Side-chain edits in a minibinder against a UspA domain

An exposed strand edge beside a nonpolar patch poses a double chemical problem: a binder has to satisfy backbone hydrogen bonds and cover greasy side chains, all while accommodating the charges around the rim. The site examined here, on a UspA domain-containing protein from the Terrabacteria group, was of this kind. All structures and binding effects were computed, and none was measured experimentally.

Target sequence: MFKNILLPYDFENDFSAIPDYLEKVTDEDSVVVIYHVVTENDLAISVKYYNKHKEDIIREKEKKLTPFLRELEKRDIQYKIDVDFGHIKDTILEKITSGDINNGEFDLVIMSNHRVDLNIKHVLGDVTHKIAKRSSVPVLIVK

Starting binder, 65 residues: DDDDVNENVVVIFFLPDHPNKRKRLERRLKIAEKKVEKYAGDPGSRKYIYFKKMVMLAKILIAML

The binder laid its strand against target Ile141 and its second helix across target Phe2, Tyr21, Pro138 and Leu140. Each step edited the incumbent, meaning the best design so far, and was compared with it. Edits always refer to binder positions.

Step 1 was L15K/K53Q/L57I. Binder Leu15, in a loop, touched target Lys143. On the binder's second helix, Lys53 lay against target Phe2 and Asp107, and Leu57 against target Phe2 and Leu108. The variant's affinity was estimated to be lower than the incumbent's, and it was dropped. Lys15 still met target Lys143 and Gln53 added target Pro138, but Ile57 lost target Leu108. Like charges at 15, a missing charge at 53 or poorer packing at 57 could each have contributed.

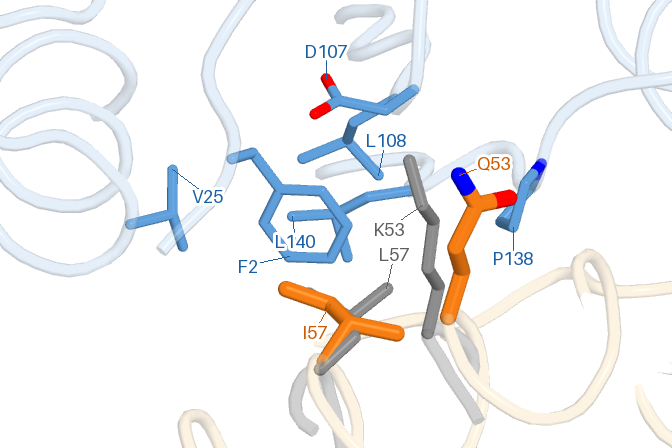
L57I and K53Q near target Phe2, Asp107, Leu108 and Pro138, with old side chains gray, new ones orange and target residues blue. Here and below, any dashes link polar atoms that lie close in one sampled model; the description keeps to bonds found in a majority of the models.

Step 2, M56L/A63G, altered the second helix, where Met56 rested on target Met1 and Phe2 and Ala63 had no lasting target contact. Predicted affinity held steady, so the incumbent stayed. Leu56 reached the same partners and Gly63 reached none, suggesting that neither original side chain was essential.

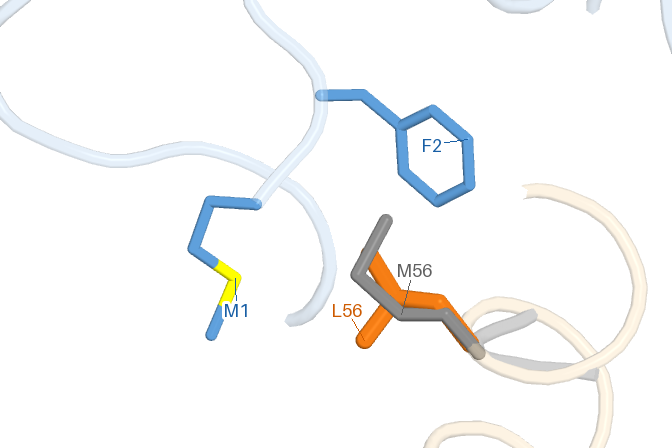
M56L beside target Met1 and Phe2.

Step 3, K53I, replaced only the lysine lying against target Phe2 and Asp107. In the prediction it strongly disfavored complex formation, and it was discarded. No bound arrangement could be modelled reliably, leaving no contacts to inspect. A short, branched hydrocarbon was plausibly a poor substitute for a flexible cation beside an aspartate.

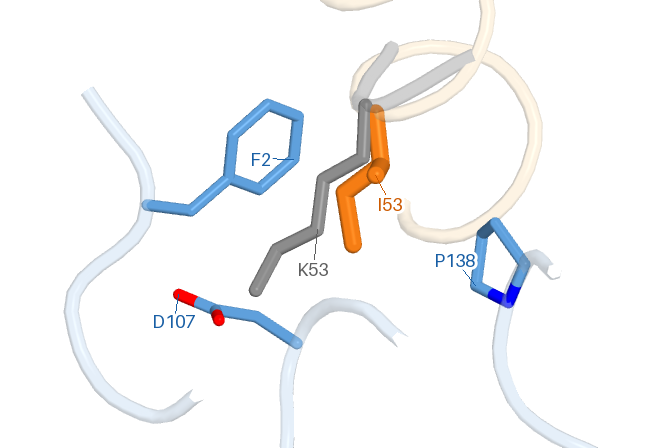
K53I with target Phe2, Asp107 and Pro138.

Step 4, K53R, exchanged the same lysine, next to target Phe2 and Asp107, for arginine. With this edit the incumbent was expected to be outperformed, and Arg53 was carried forward. It kept both partners and added target Pro138. The binder also shifted: Val10 took over target Ala132 from Val11, and target Ile141 lost its contact with binder Val11 and its backbone hydrogen bond with binder Ile12. Arginine probably helped by keeping a positive charge near the aspartate while offering a broader packing surface.

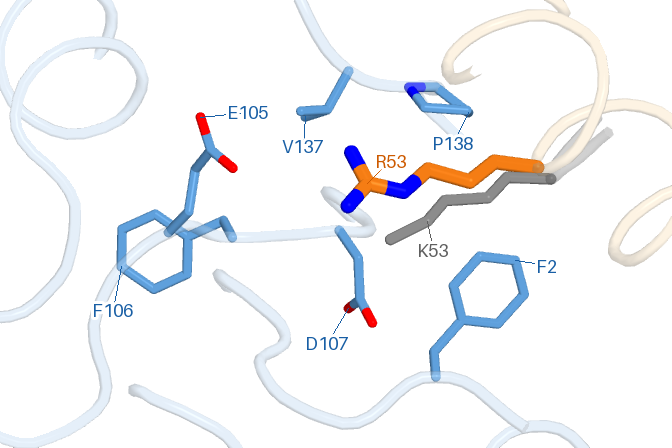
K53R among target Phe2, Glu105, Asp107 and Pro138.

Step 5, R53T, replaced the arginine spanning target Phe2, Asp107 and Pro138. Versus the incumbent, the variant was predicted to be much the weaker binder, and arginine stayed. Thr53 kept the two nonpolar partners but missed the aspartate. As the pose moved, binder Phe14 gained a backbone hydrogen bond with target Lys143, while binder Val10 and Met56 left target Ala132 and Met1, respectively. Threonine apparently lacked the reach and charge that suited this position.

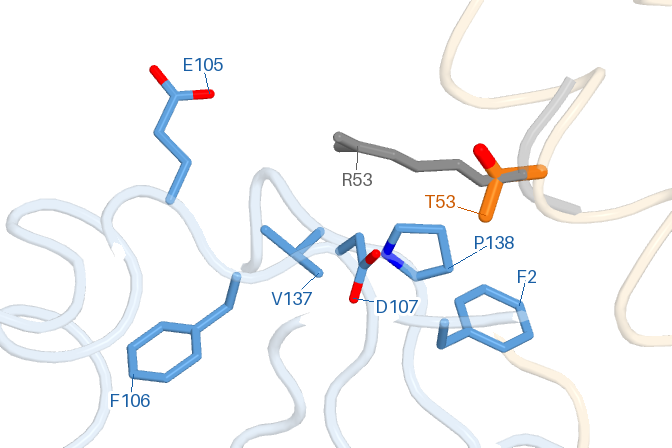
R53T among target Phe2, Asp107 and Pro138.

Step 6 was D1L/R53H/I60H. Binder Asp1 had no stable partner, Arg53 touched target Phe2, Asp107 and Pro138, and Ile60, further along the second helix, touched target Lys24 and Val25. Affinity was estimated to be far below the incumbent's, and nothing was kept. In a shifted pose, Leu1 remained free, His53 lost target Phe2, His60 moved to target Met1, and binder Phe14 gained target Tyr21. Histidine is shorter than arginine and mostly neutral, which fitted the earlier results at 53, although the lost packing at 60 could also have mattered.

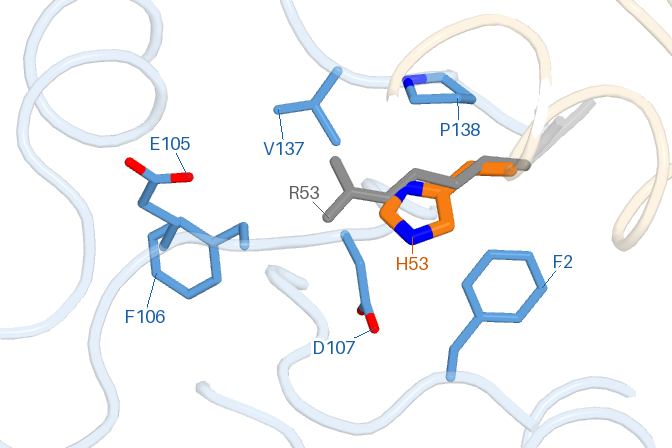
R53H with target Phe2, Asp107 and Pro138.

Step 7 was F13Y/Y50N. Phe13, on the binder's strand, was by then touching target Leu140, and Tyr50, on its second helix, covered target Ser136, Val137 and Pro138. Computed affinity improved, and the variant became the incumbent. Tyr13 had no persistent contact, while Asn50 hydrogen-bonded to the backbone of target Ser136 and still touched Pro138. The strand resettled: binder Val10 left target Ala132 and paired with the backbone of target Val139, while binder Ile12 paired with target Ile141 and touched Leu140. Better strand pairing may explain the gain, but neither edit was tested alone.

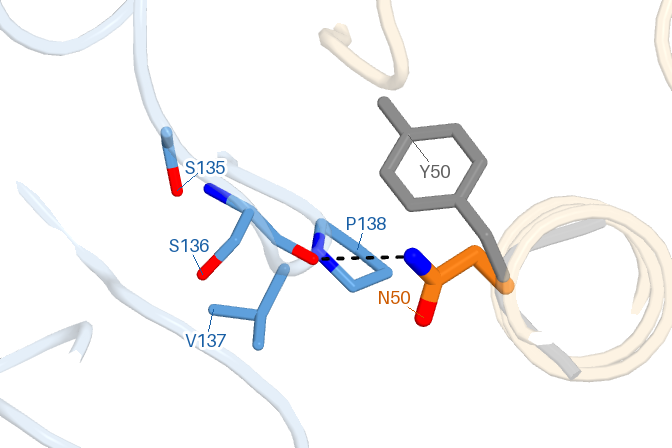
Y50N beside target Ser135, Ser136, Val137 and Pro138.

Step 8, V11L, lengthened a strand residue that only grazed target Ile141. The edit was predicted to leave complex formation unaffected and was not retained. Leu11 rested against target Ile141 and Lys143, so additional contact did not by itself bring a benefit.

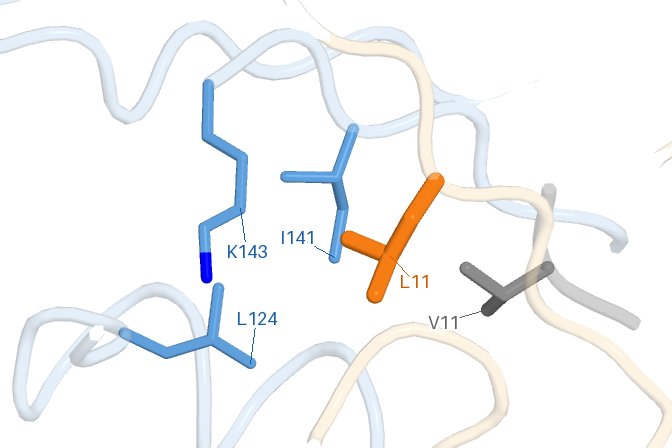
V11L near target Leu124, Ile141 and Lys143, with the old binder laid onto the new pose.

Step 9, V11I/P16Q, changed the same valine at the edge of target Ile141, along with a loop proline that had no regular partner. With these edits the incumbent was expected to be matched, and it stayed. Gln16 remained free, but the strand slid. Binder Ile11 took over from Ile12 at target Leu140 and Ile141, and both it and binder Val9 bonded to the backbone of target Val139 in place of binder Val10. The strand seemed to have alternative alignments of similar worth.

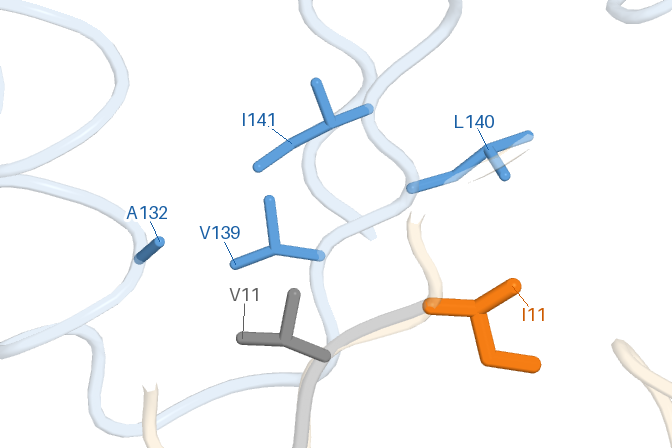
V11I with target Ala132, Val139, Leu140 and Ile141.

Step 10 was K30R/R46K. Lys30, on the binder's first helix, made no sustained target contact, whereas Arg46, on the second, formed a salt bridge with target Glu105. Versus the incumbent, the variant was modelled as an about equally good binder and was not adopted. Neither new residue engaged the target, which suggested that this peripheral salt bridge contributed little.

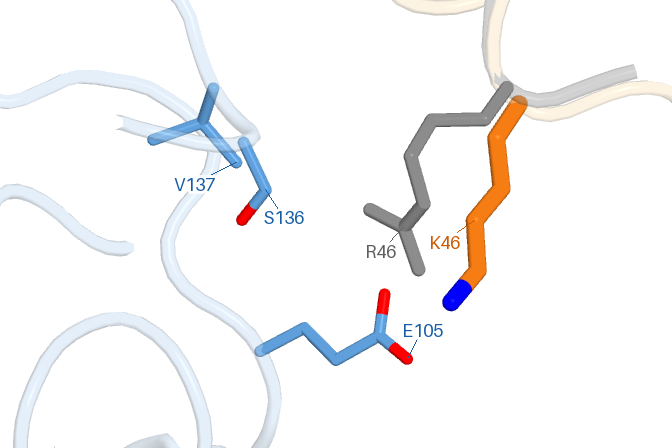
R46K near target Glu105, Ser136 and Val137.

Step 11 was D4F/M54E. Asp4 lay in the binder's opening loop without a fixed partner, and Met54, on the second helix, leaned on target Pro138. Affinity was estimated to be far lower than the incumbent's, and both edits were dropped. The variant gave no trustworthy complex. Stripping water from a carboxylate beside proline would be costly, making Glu54 a reasonable suspect, although Phe4 could not be excluded.

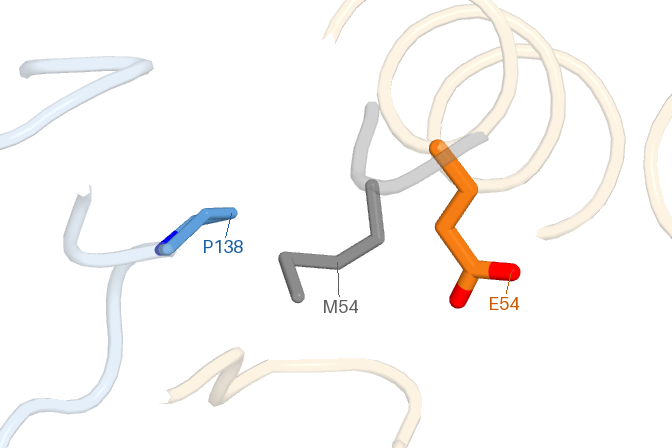
M54E beside target Pro138.

Step 12 was D3Y/Y13F/M64R. Binder Asp3 and Tyr13 lacked consistent contacts, while Met64, near the end of the second helix, lay on target Tyr21 and Lys24. Predicted affinity declined, and the incumbent stood. Tyr3 brushed target Leu124, and the strand slipped so that Phe13 displaced binder Ile12 from target Leu140 and the Ile141 backbone, also reaching target Tyr21. Arg64 hydrogen-bonded to target Lys24 but lost Tyr21. The slippage, or the trade of a nonpolar side chain for a cation beside lysine, may have outweighed the new bonds.

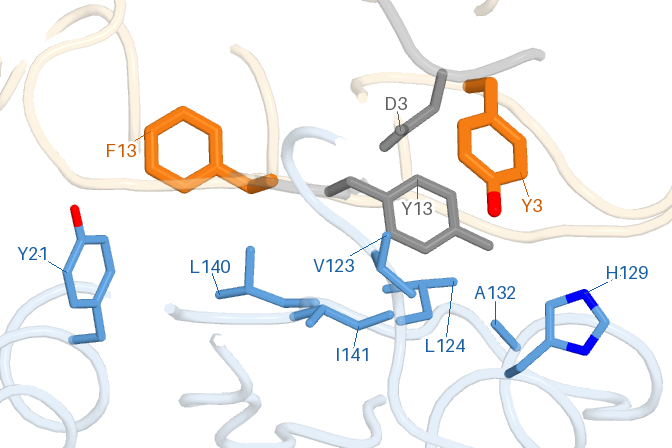
Y13F and D3Y with target Tyr21, Leu124, Leu140 and Ile141.

Step 13, L15D, changed the loop leucine that by then made only glancing contact with target Lys143. The edit was computed to favor complex formation and was carried forward. Asp15 settled against that lysine and formed a salt bridge with it. Charge pairing was the likely reason, consistent with the decline when lysine occupied this position among the edits of step 1.

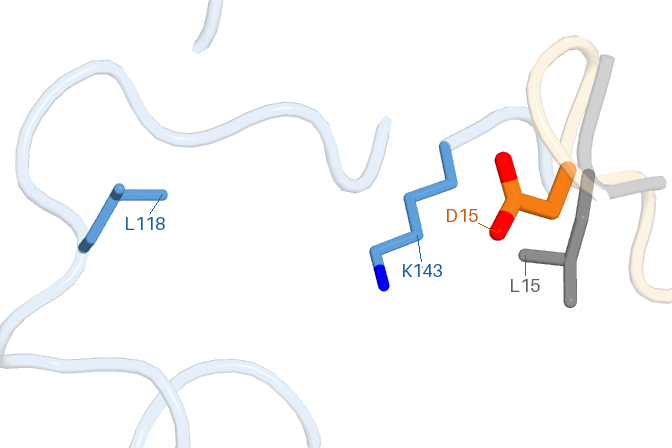
L15D near target Leu118 and Lys143.

Step 14, M56E, put an acid in place of the methionine on target Met1 and Phe2. The variant was expected to match the incumbent as a binder, so methionine stayed. Glu56 kept both contacts and added a hydrogen bond to the backbone of target Met1, perhaps just repaying the cost of partly dehydrating its charge.

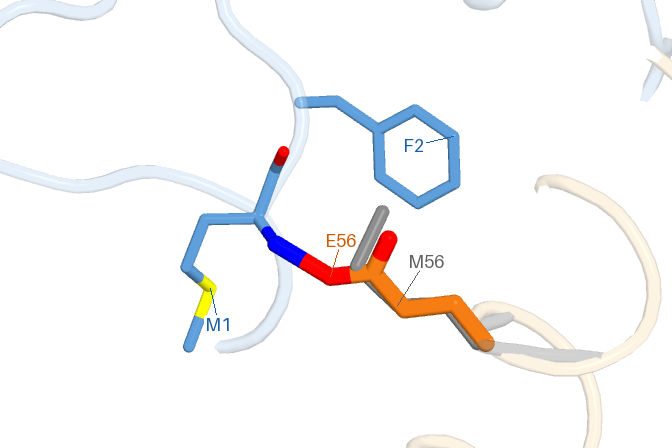
M56E beside target Met1 and Phe2.

Step 15 was N50L/M56K. Binder Asn50 bonded to the backbone of target Ser136 and touched Pro138, and binder Met56 covered target Met1 and Phe2. Versus the incumbent, the variant was predicted to bind about equally well and was set aside. Leu50 spread over target Ser136, Val137 and Pro138, while Lys56 kept its position's partners and bonded to the backbone of target Met1. The pose shifted, with binder Val11 moving from target Ala132 to Thr128 and binder Arg46 bonding to that alanine's backbone. Packing may have compensated for the lost hydrogen bond at 50, and position 56 appeared to accept either charge.

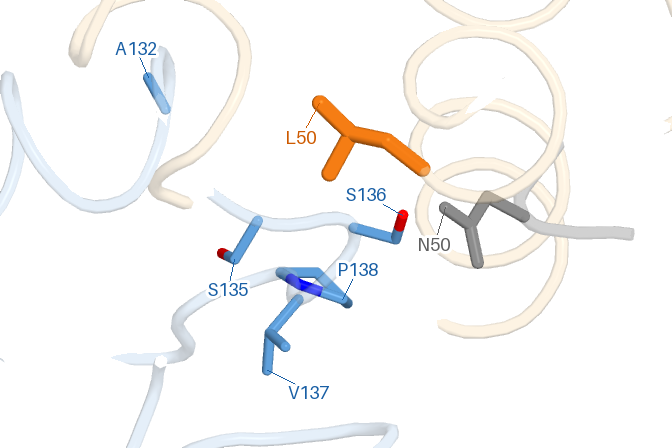
N50L with target Ala132, Ser136, Val137 and Pro138.

Step 16 was K21M/N50Y/M54G. Lys21, on the binder's first helix, had no lasting target contact, binder Asn50 engaged target Ser136 and Pro138, and binder Met54 touched the same proline. Affinity was estimated to be higher than the incumbent's, and all three edits were kept. Met21 stayed free, Tyr50 again covered target Ser136, Val137 and Pro138, and Gly54 scarcely reached the proline. Binder Leu57 gained target Leu108, and binder Ile60 traded target Lys24 for Phe2. Meanwhile binder Val11 left target Val139, and binder Phe14 lost its backbone bond with target Lys143. Removing bulk at 54 may have let the tyrosine and its helix seat better, though no edit was isolated.

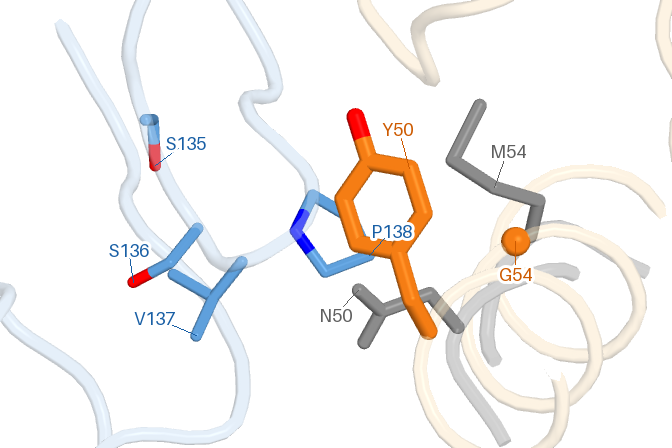
N50Y and M54G beside target Ser136, Val137 and Pro138.

Step 17 was V10L/R46L/Y50M. Binder Val10 touched target Pro138 and paired with Val139, binder Arg46 had no steady partner, and binder Tyr50 covered target Ser136 through Pro138. Computed affinity declined sharply, and the incumbent remained. Leu10 preserved the valine's contacts, Leu46 reached target Arg134, and binder Ile60 gained target Lys24 and Val25, but Met50 held only target Ser136. Uncovering the target loop was a plausible cause, especially with only glycine at 54, although the other edits may have contributed.

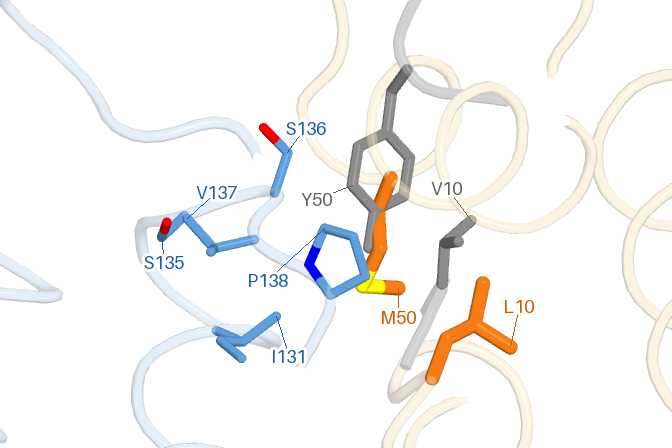
Y50M and V10L with target Ile131, Ser136, Val137 and Pro138.

The best design overall came from step 16. It differed from the start by F13Y/L15D/K21M/K53R/M54G, had a confidently modelled interface, and was predicted to bind far better.

Final sequence: DDDDVNENVVVIYFDPDHPNMRKRLERRLKIAEKKVEKYAGDPGSRKYIYFKRGVMLAKILIAML

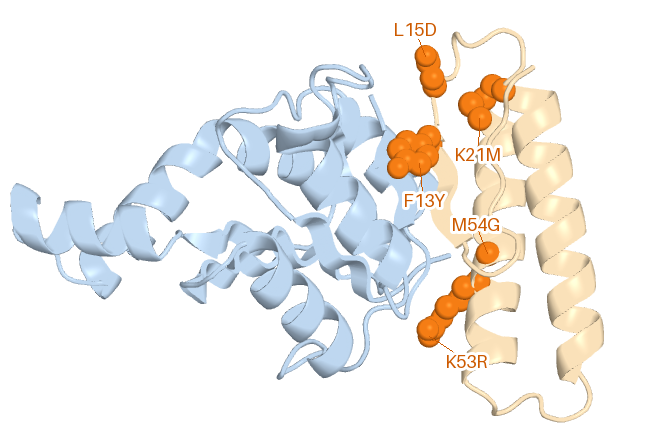
The final complex, with the target pale blue, the binder pale orange and side chains that differ from the start as orange spheres.

The predictions favored a binder whose strand paired with the backbone of target Val139 and Ile141 through binder Val10, Ile12 and Phe14, followed by an acid at 15 facing target Lys143. On the second helix they favored a long cation at 53, preferably arginine, against target Phe2, Asp107 and Pro138. Nonpolar binder residues Leu57, Ile60, Leu61 and Met64 covered the patch around target Phe2, Tyr21, Leu108 and Leu140, though none was varied alone. Position 50 was served by tyrosine when 54 was glycine, and also by asparagine or leucine when 54 was methionine, while 11 and 56 tolerated the substitutions tried. The predictions argued most clearly against short or neutral side chains at 53. From combined edits only, they also cautioned against an acid at 54, a cation at 15 or 64, histidine at 60, and a residue at 50 that left target Pro138 uncovered.